# A nanobody against the strands of a Chlamydiia lipoprotein domain

A glutamate stands out at the modelled binding site, on a target strand where both the framework and CDR2 of the starting nanobody meet it. The target is the Type VI lipoprotein IgE-like C-terminal domain-containing protein from Chlamydiia bacterium.

Target sequence: MNRMRLGICLLLFALVTSCTAQKQEETLTIQIRTTKSTNRGTPLYMIVKEATMAEYLLDDYHEIATQSFWKESEEKHLVKKVIIPGKTNKIVIDVPKKEGSMGLYFIFSNPGECWKYMIDQPQSKRVKVLLGEDQYEAINVYDG

Starting nanobody: EVQLVESGGGLVQAGGSLRLSCVASGITIRLHALAWYRQPPGNERDWVATINPQRSNYADSVKGRFTVSRDNAKNTLYLQMNSLEPEDTATYYCWDFNNDIWGQGTLVTVSS

Each chain is numbered sequentially, without an antibody numbering scheme, which makes the glutamate E137. All edits are to the binder. Every structure and effect described here comes from a computed prediction of the interface, and none is measured.

## CDR3 against the strands

Trial 1, F97→D, ranks far worse than the starting design, which remains the incumbent. In CDR3, F97 lies against target K128, V129 and L130 on one strand and A138, I139 and N140 on another, and its backbone hydrogen-bonds to K128. The aspartate variant has no reliably predicted pose. A short, charged side chain is probably a poor substitute for a ring covering this largely nonpolar patch.

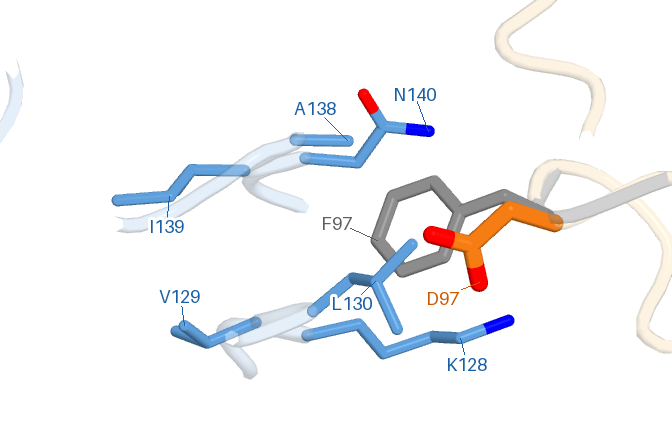
F97→D laid onto the earlier pose near target K128–L130 and A138–N140, with the old side chain gray, the new one orange and target residues blue. The close-ups each come from a single predicted structure, whose polar contacts are dashed; the text counts only contacts that most of the models share.

## CDR2 and the neighbouring loops

Trial 2, I29→V/Q54→E/R55→F, ranks better and becomes the incumbent. Binder R55 rests on target C114 and hydrogen-bonds to the Y136 backbone, whereas its replacement lies against Y117, Y136 and I139. Binder residue 54 comes just within reach of target Y117, and residue 29 has no lasting contact in either form.

The pose shifts as well. The binder's L31 backbone gains a hydrogen bond to target N140, its Y37 gains one to E137, and its W47 leaves T35, G132 and E133 for Q135. An aromatic ring among tyrosines and an isoleucine plausibly explains the gain, but no edit is isolated.

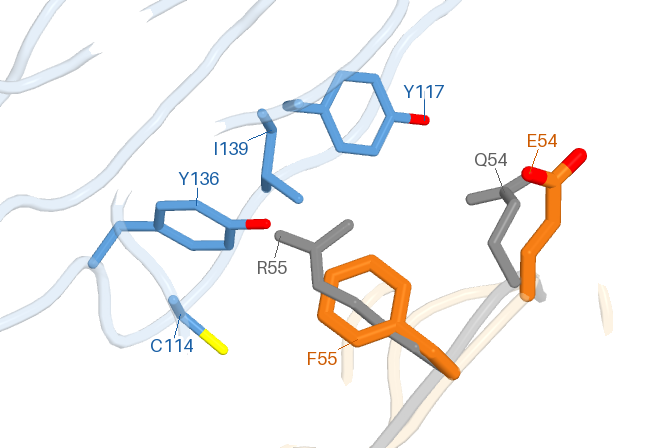
R55→F and Q54→E near target C114, Y117, Y136 and I139, with the old binder laid onto the new pose.

In trial 3, L31→Y/Y58→E/N99→G is expected to hurt greatly. Binder residue 31 keeps its backbone bond to target N140, residue 58 still grazes Q135, and residue 99 still has no stable partner. Binder F55 even adds contact with target C114, so the contacts do not explain the drop.

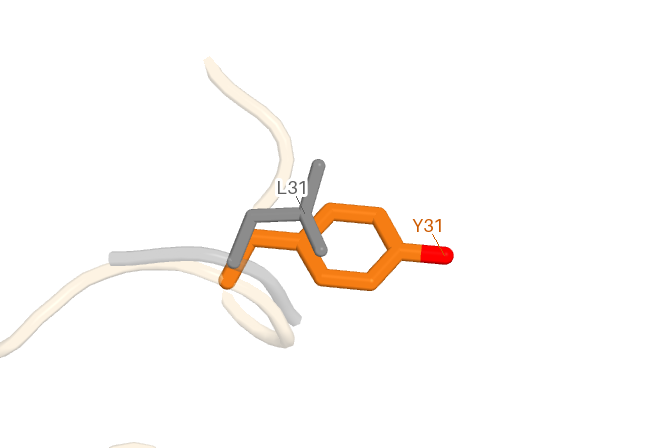
L31→Y, with no target residue near enough to be drawn.

Trial 4, N52→L, ranks far below the incumbent. The amide of N52 in CDR2 hydrogen-bonds to the backbone of target I139, and with leucine the binder cannot be placed with confidence. Leucine is similar in size but lacks polar atoms in its side chain, which points to the missing bond as the cause.

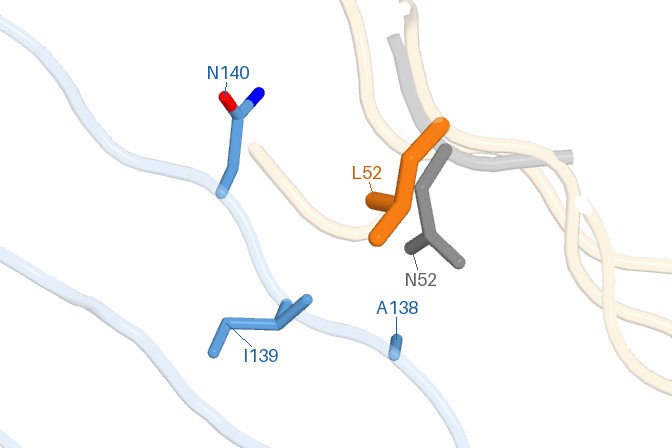
N52→L laid onto the earlier pose, beside target A138, I139 and N140.

## Along the strand from E137 to N140

F97→K, in trial 5, ranks far worse. The incumbent's ring covers target K128, V129, L130, A138 and I139, while the lysine variant yields no dependable pose. Both charges fare badly here, suggesting that the patch needs nonpolar cover.

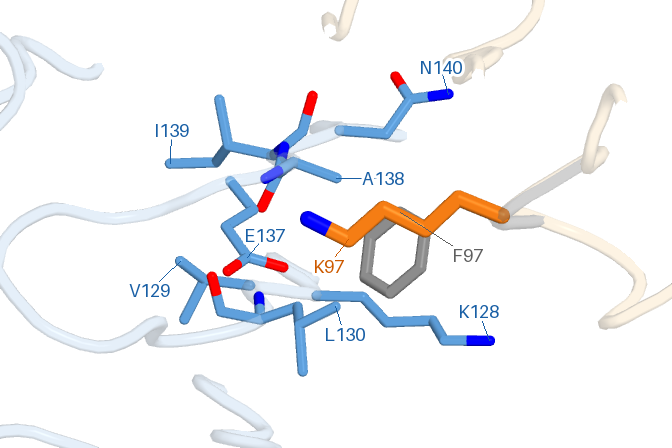
F97→K laid onto the earlier pose, among target K128–L130 and E137–N140.

Trial 6, T50→Q, ranks about level and is not kept. Binder T50 hydrogen-bonds to the backbone of target E137 and touches E137 and A138. The longer glutamine still touches E137 but bonds to the Y136 backbone. Other contacts are traded too: binder W47 gains a bond to the target's E137 backbone, while binder N57 loses its bond to Y136. The exchanges may roughly cancel.

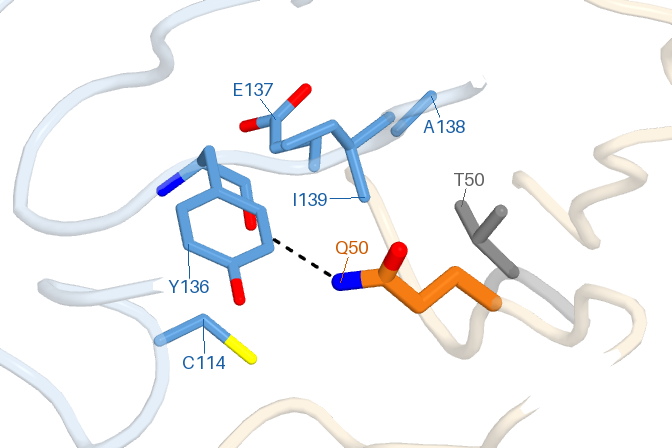
T50→Q beside target C114 and Y136–I139.

With N52→V, trial 7 ranks far worse. Valine cannot make the asparagine's bond to the target I139 backbone, and no trustworthy pose emerges. A smaller hydrophobic residue thus fares as leucine does, supporting the inference that the polar amide matters.

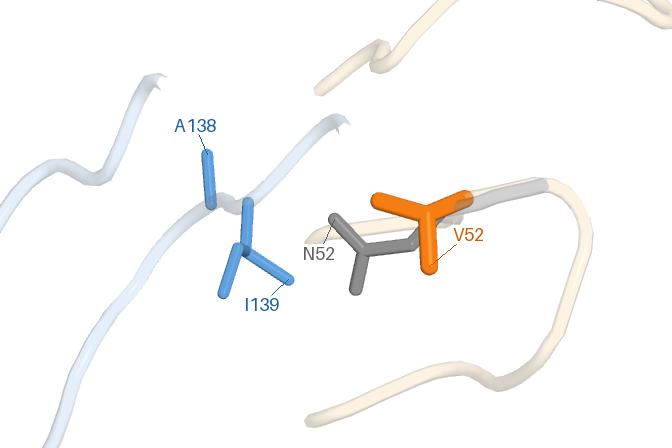
N52→V laid onto the earlier pose, next to target A138 and I139.

Trial 8, N98→F, is expected to help, and this variant takes over as the incumbent. In CDR3, N98 touches target N140 and hydrogen-bonds to it. Phenylalanine gives up that bond, keeps the backbone bond to K128, and spreads across K128, N140 and Y142. Elsewhere, the binder's A33 backbone gains a bond to target N140 and its E54 gains one to Y117, while its P53 eases off N140. Broader packing against the lysine's aliphatic stem and the tyrosine ring appears to outweigh the lost polar contact.

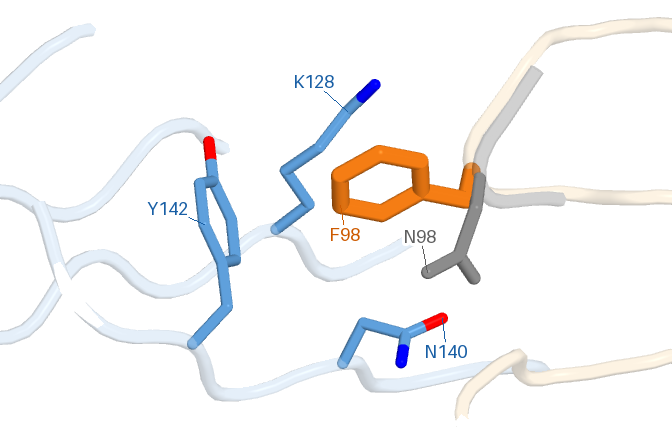
N98→F with target K128, N140 and Y142.

## The loops facing Y117, I139 and N140

Trial 9, E54→Q/Y58→E/F98→N, ranks far worse. In the incumbent, E54 bonds to target Y117, Y58 brushes Q135, and F98 covers K128, N140 and Y142. The variant's placement is uncertain. Undoing the previous gain probably contributes, although Y58→E also appears in trial 3 and may carry its own cost.

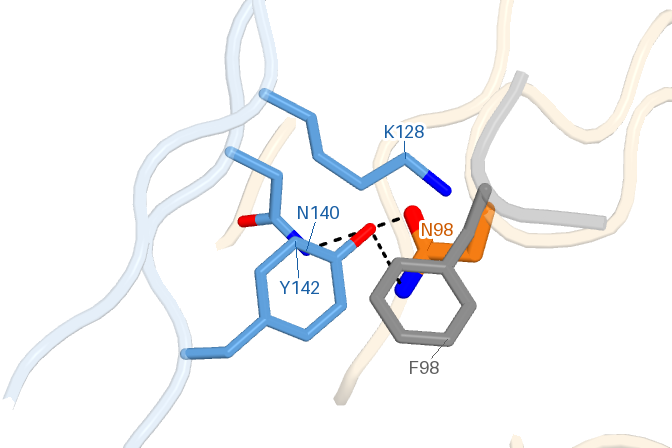
F98→N near target K128, N140 and Y142.

The combination H32→Y/N52→F/F97→Q in trial 10 is expected to hurt severely. Binder H32 only skims target N140, but N52 bonds to the I139 backbone and F97 covers the nonpolar patch. No reliable pose remains after the edits. This fits the earlier losses at 52 and 97 without showing how much each edit costs.

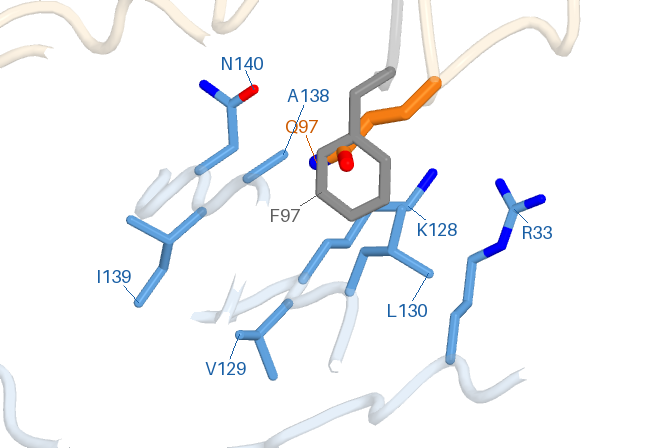
F97→Q laid onto the earlier pose, with target R33, K128–L130 and A138–N140.

Trial 11, A33→G/D100→T, falls far in the ranking. Threonine removes the salt bridge between binder D100 and target R33. Binder G33 keeps its backbone bond to target N140 and adds one to the I139 backbone. The pose shifts, bringing new CDR1 bonds to target N140 and V141 but breaking those from binder L31 to N140 and binder Y37 to E137. The lost charge pair, glycine's flexibility or both could be responsible.

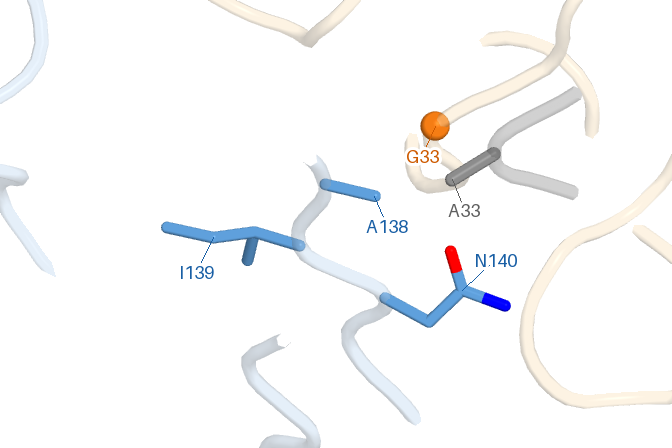
A33→G beside target A138, I139 and N140.

A33→L alone, in trial 12, ranks far worse. The alanine's backbone bonds to target N140, whereas the leucine variant has no well-defined pose. With the main chain so near the target strand, there may be no room for a larger side chain.

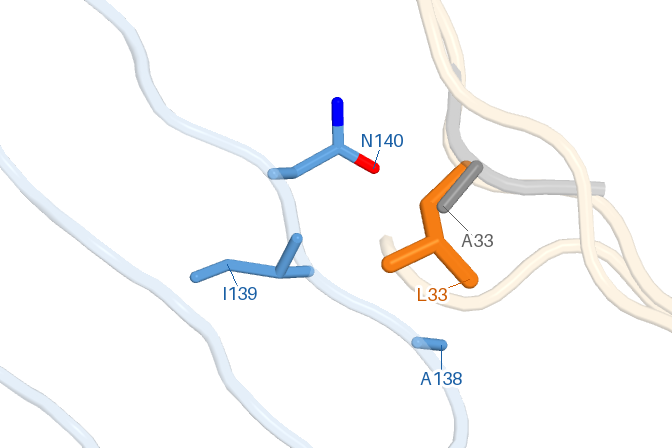
A33→L laid onto the earlier pose, by target A138, I139 and N140.

Trial 13, L31→D/F98→N, is expected to hurt substantially. Binder residues 31 and 33 both lose their backbone bonds to target N140. Binder N98 retains the backbone bond to target K128 but none of the ring's packing. The hold around N140 seems to loosen from both CDR1 and CDR3, though the edits cannot be separated.

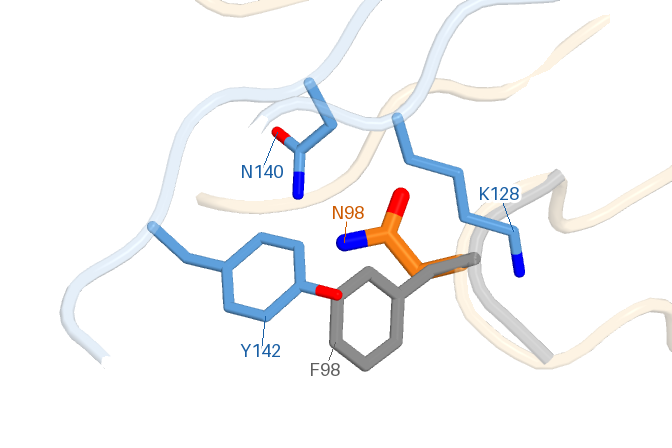
F98→N alongside target K128, N140 and Y142.

In trial 14, L31→N/E54→L/F98→L leaves the ranking essentially unchanged, and the incumbent stays. Binder N31 preserves the backbone bond to target N140, while L54 loses the bond to Y117 and only grazes it. Binder L98 no longer lies against target K128, but keeps its backbone bond there and still covers N140 and Y142. Leucine may therefore supply much of what phenylalanine does, unless the other edits compensate.

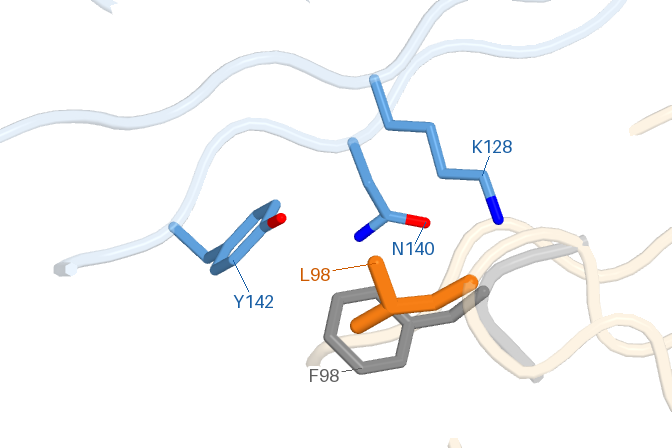
F98→L with target K128, N140 and Y142.

## The tip of CDR2

Trial 15, T28→D/E54→D, ranks better, and both edits are carried forward. Binder residue 28 has no persistent contact before or after. Binder D54 keeps the hydrogen bond to target Y117 and now also rests against that tyrosine, while binder T50 loses its packing with E137. The shorter acid may fit more snugly, but a contribution from D28 cannot be excluded.

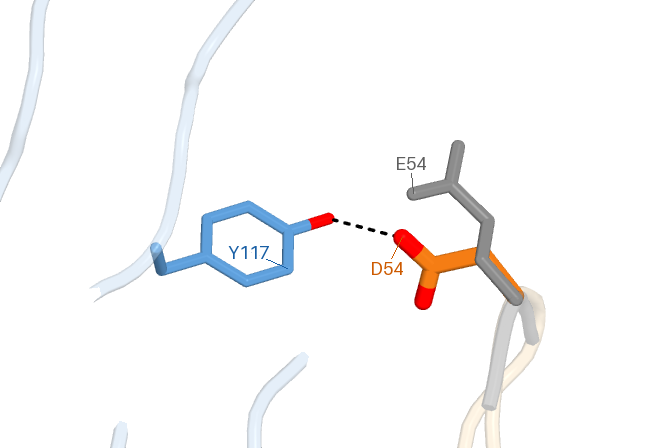
E54→D next to target Y117.

P53→K, in trial 16, ranks far worse. Binder P53 makes only glancing contact with target I139 and N140, and lysine finds no steady partner. The pose shifts: binder W47 returns to target T35 and E133, and the bonds from binder L31 and A33 to N140 and from binder Y37 to E137 disappear. Proline may matter mainly by holding the loop in shape.

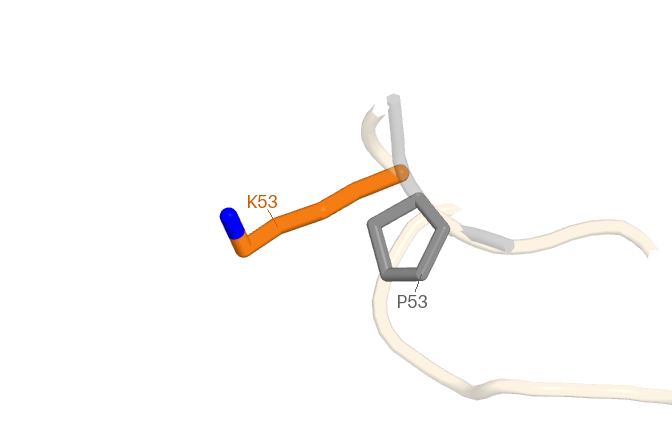
P53→K with the old binder laid onto the new pose and no target residue close enough to be drawn.

## The whole interface

The best design is that of trial 15. It ranks far better than the start, has a confidently predicted interface, and carries T28→D/I29→V/Q54→D/R55→F/N98→F.

Final nanobody: EVQLVESGGGLVQAGGSLRLSCVASGIDVRLHALAWYRQPPGNERDWVATINPDFSNYADSVKGRFTVSRDNAKNTLYLQMNSLEPEDTATYYCWDFFNDIWGQGTLVTVSS

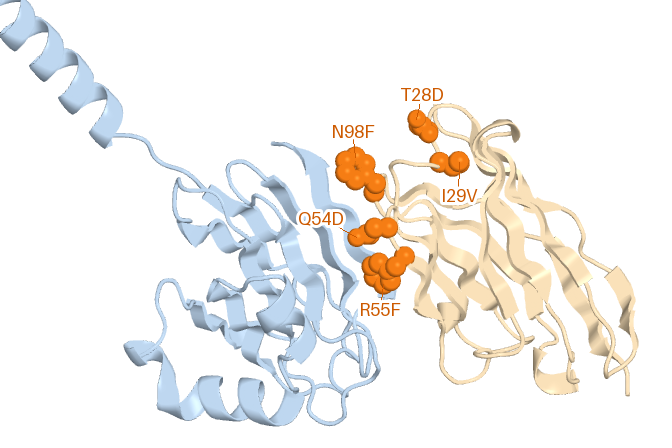
The final complex, with the target pale blue, the binder pale orange and side chains that differ from the start as orange spheres.

The predictions favor hydrophobic cover from CDR3: phenylalanine at 97 over target K128–L130 and A138, and phenylalanine, or possibly leucine, at 98 against N140 and Y142. In CDR2 they favor asparagine at 52 bonding to the target I139 backbone and proline at 53, with either threonine or glutamine at 50. An aromatic residue at 55 and a short acid at 54 appear to suit the area around target Y117, and an acid at 100 pairs with target R33, although these preferences rest on combined edits.

The favored pose also keeps alanine at 33, the CDR1 backbone bonded to target N140, and framework Y37 bonded to target E137. The changes predicted to be worth avoiding are a charge at 97, a hydrophobic residue at 52, bulk at 33, lysine at 53 and a return to asparagine at 98.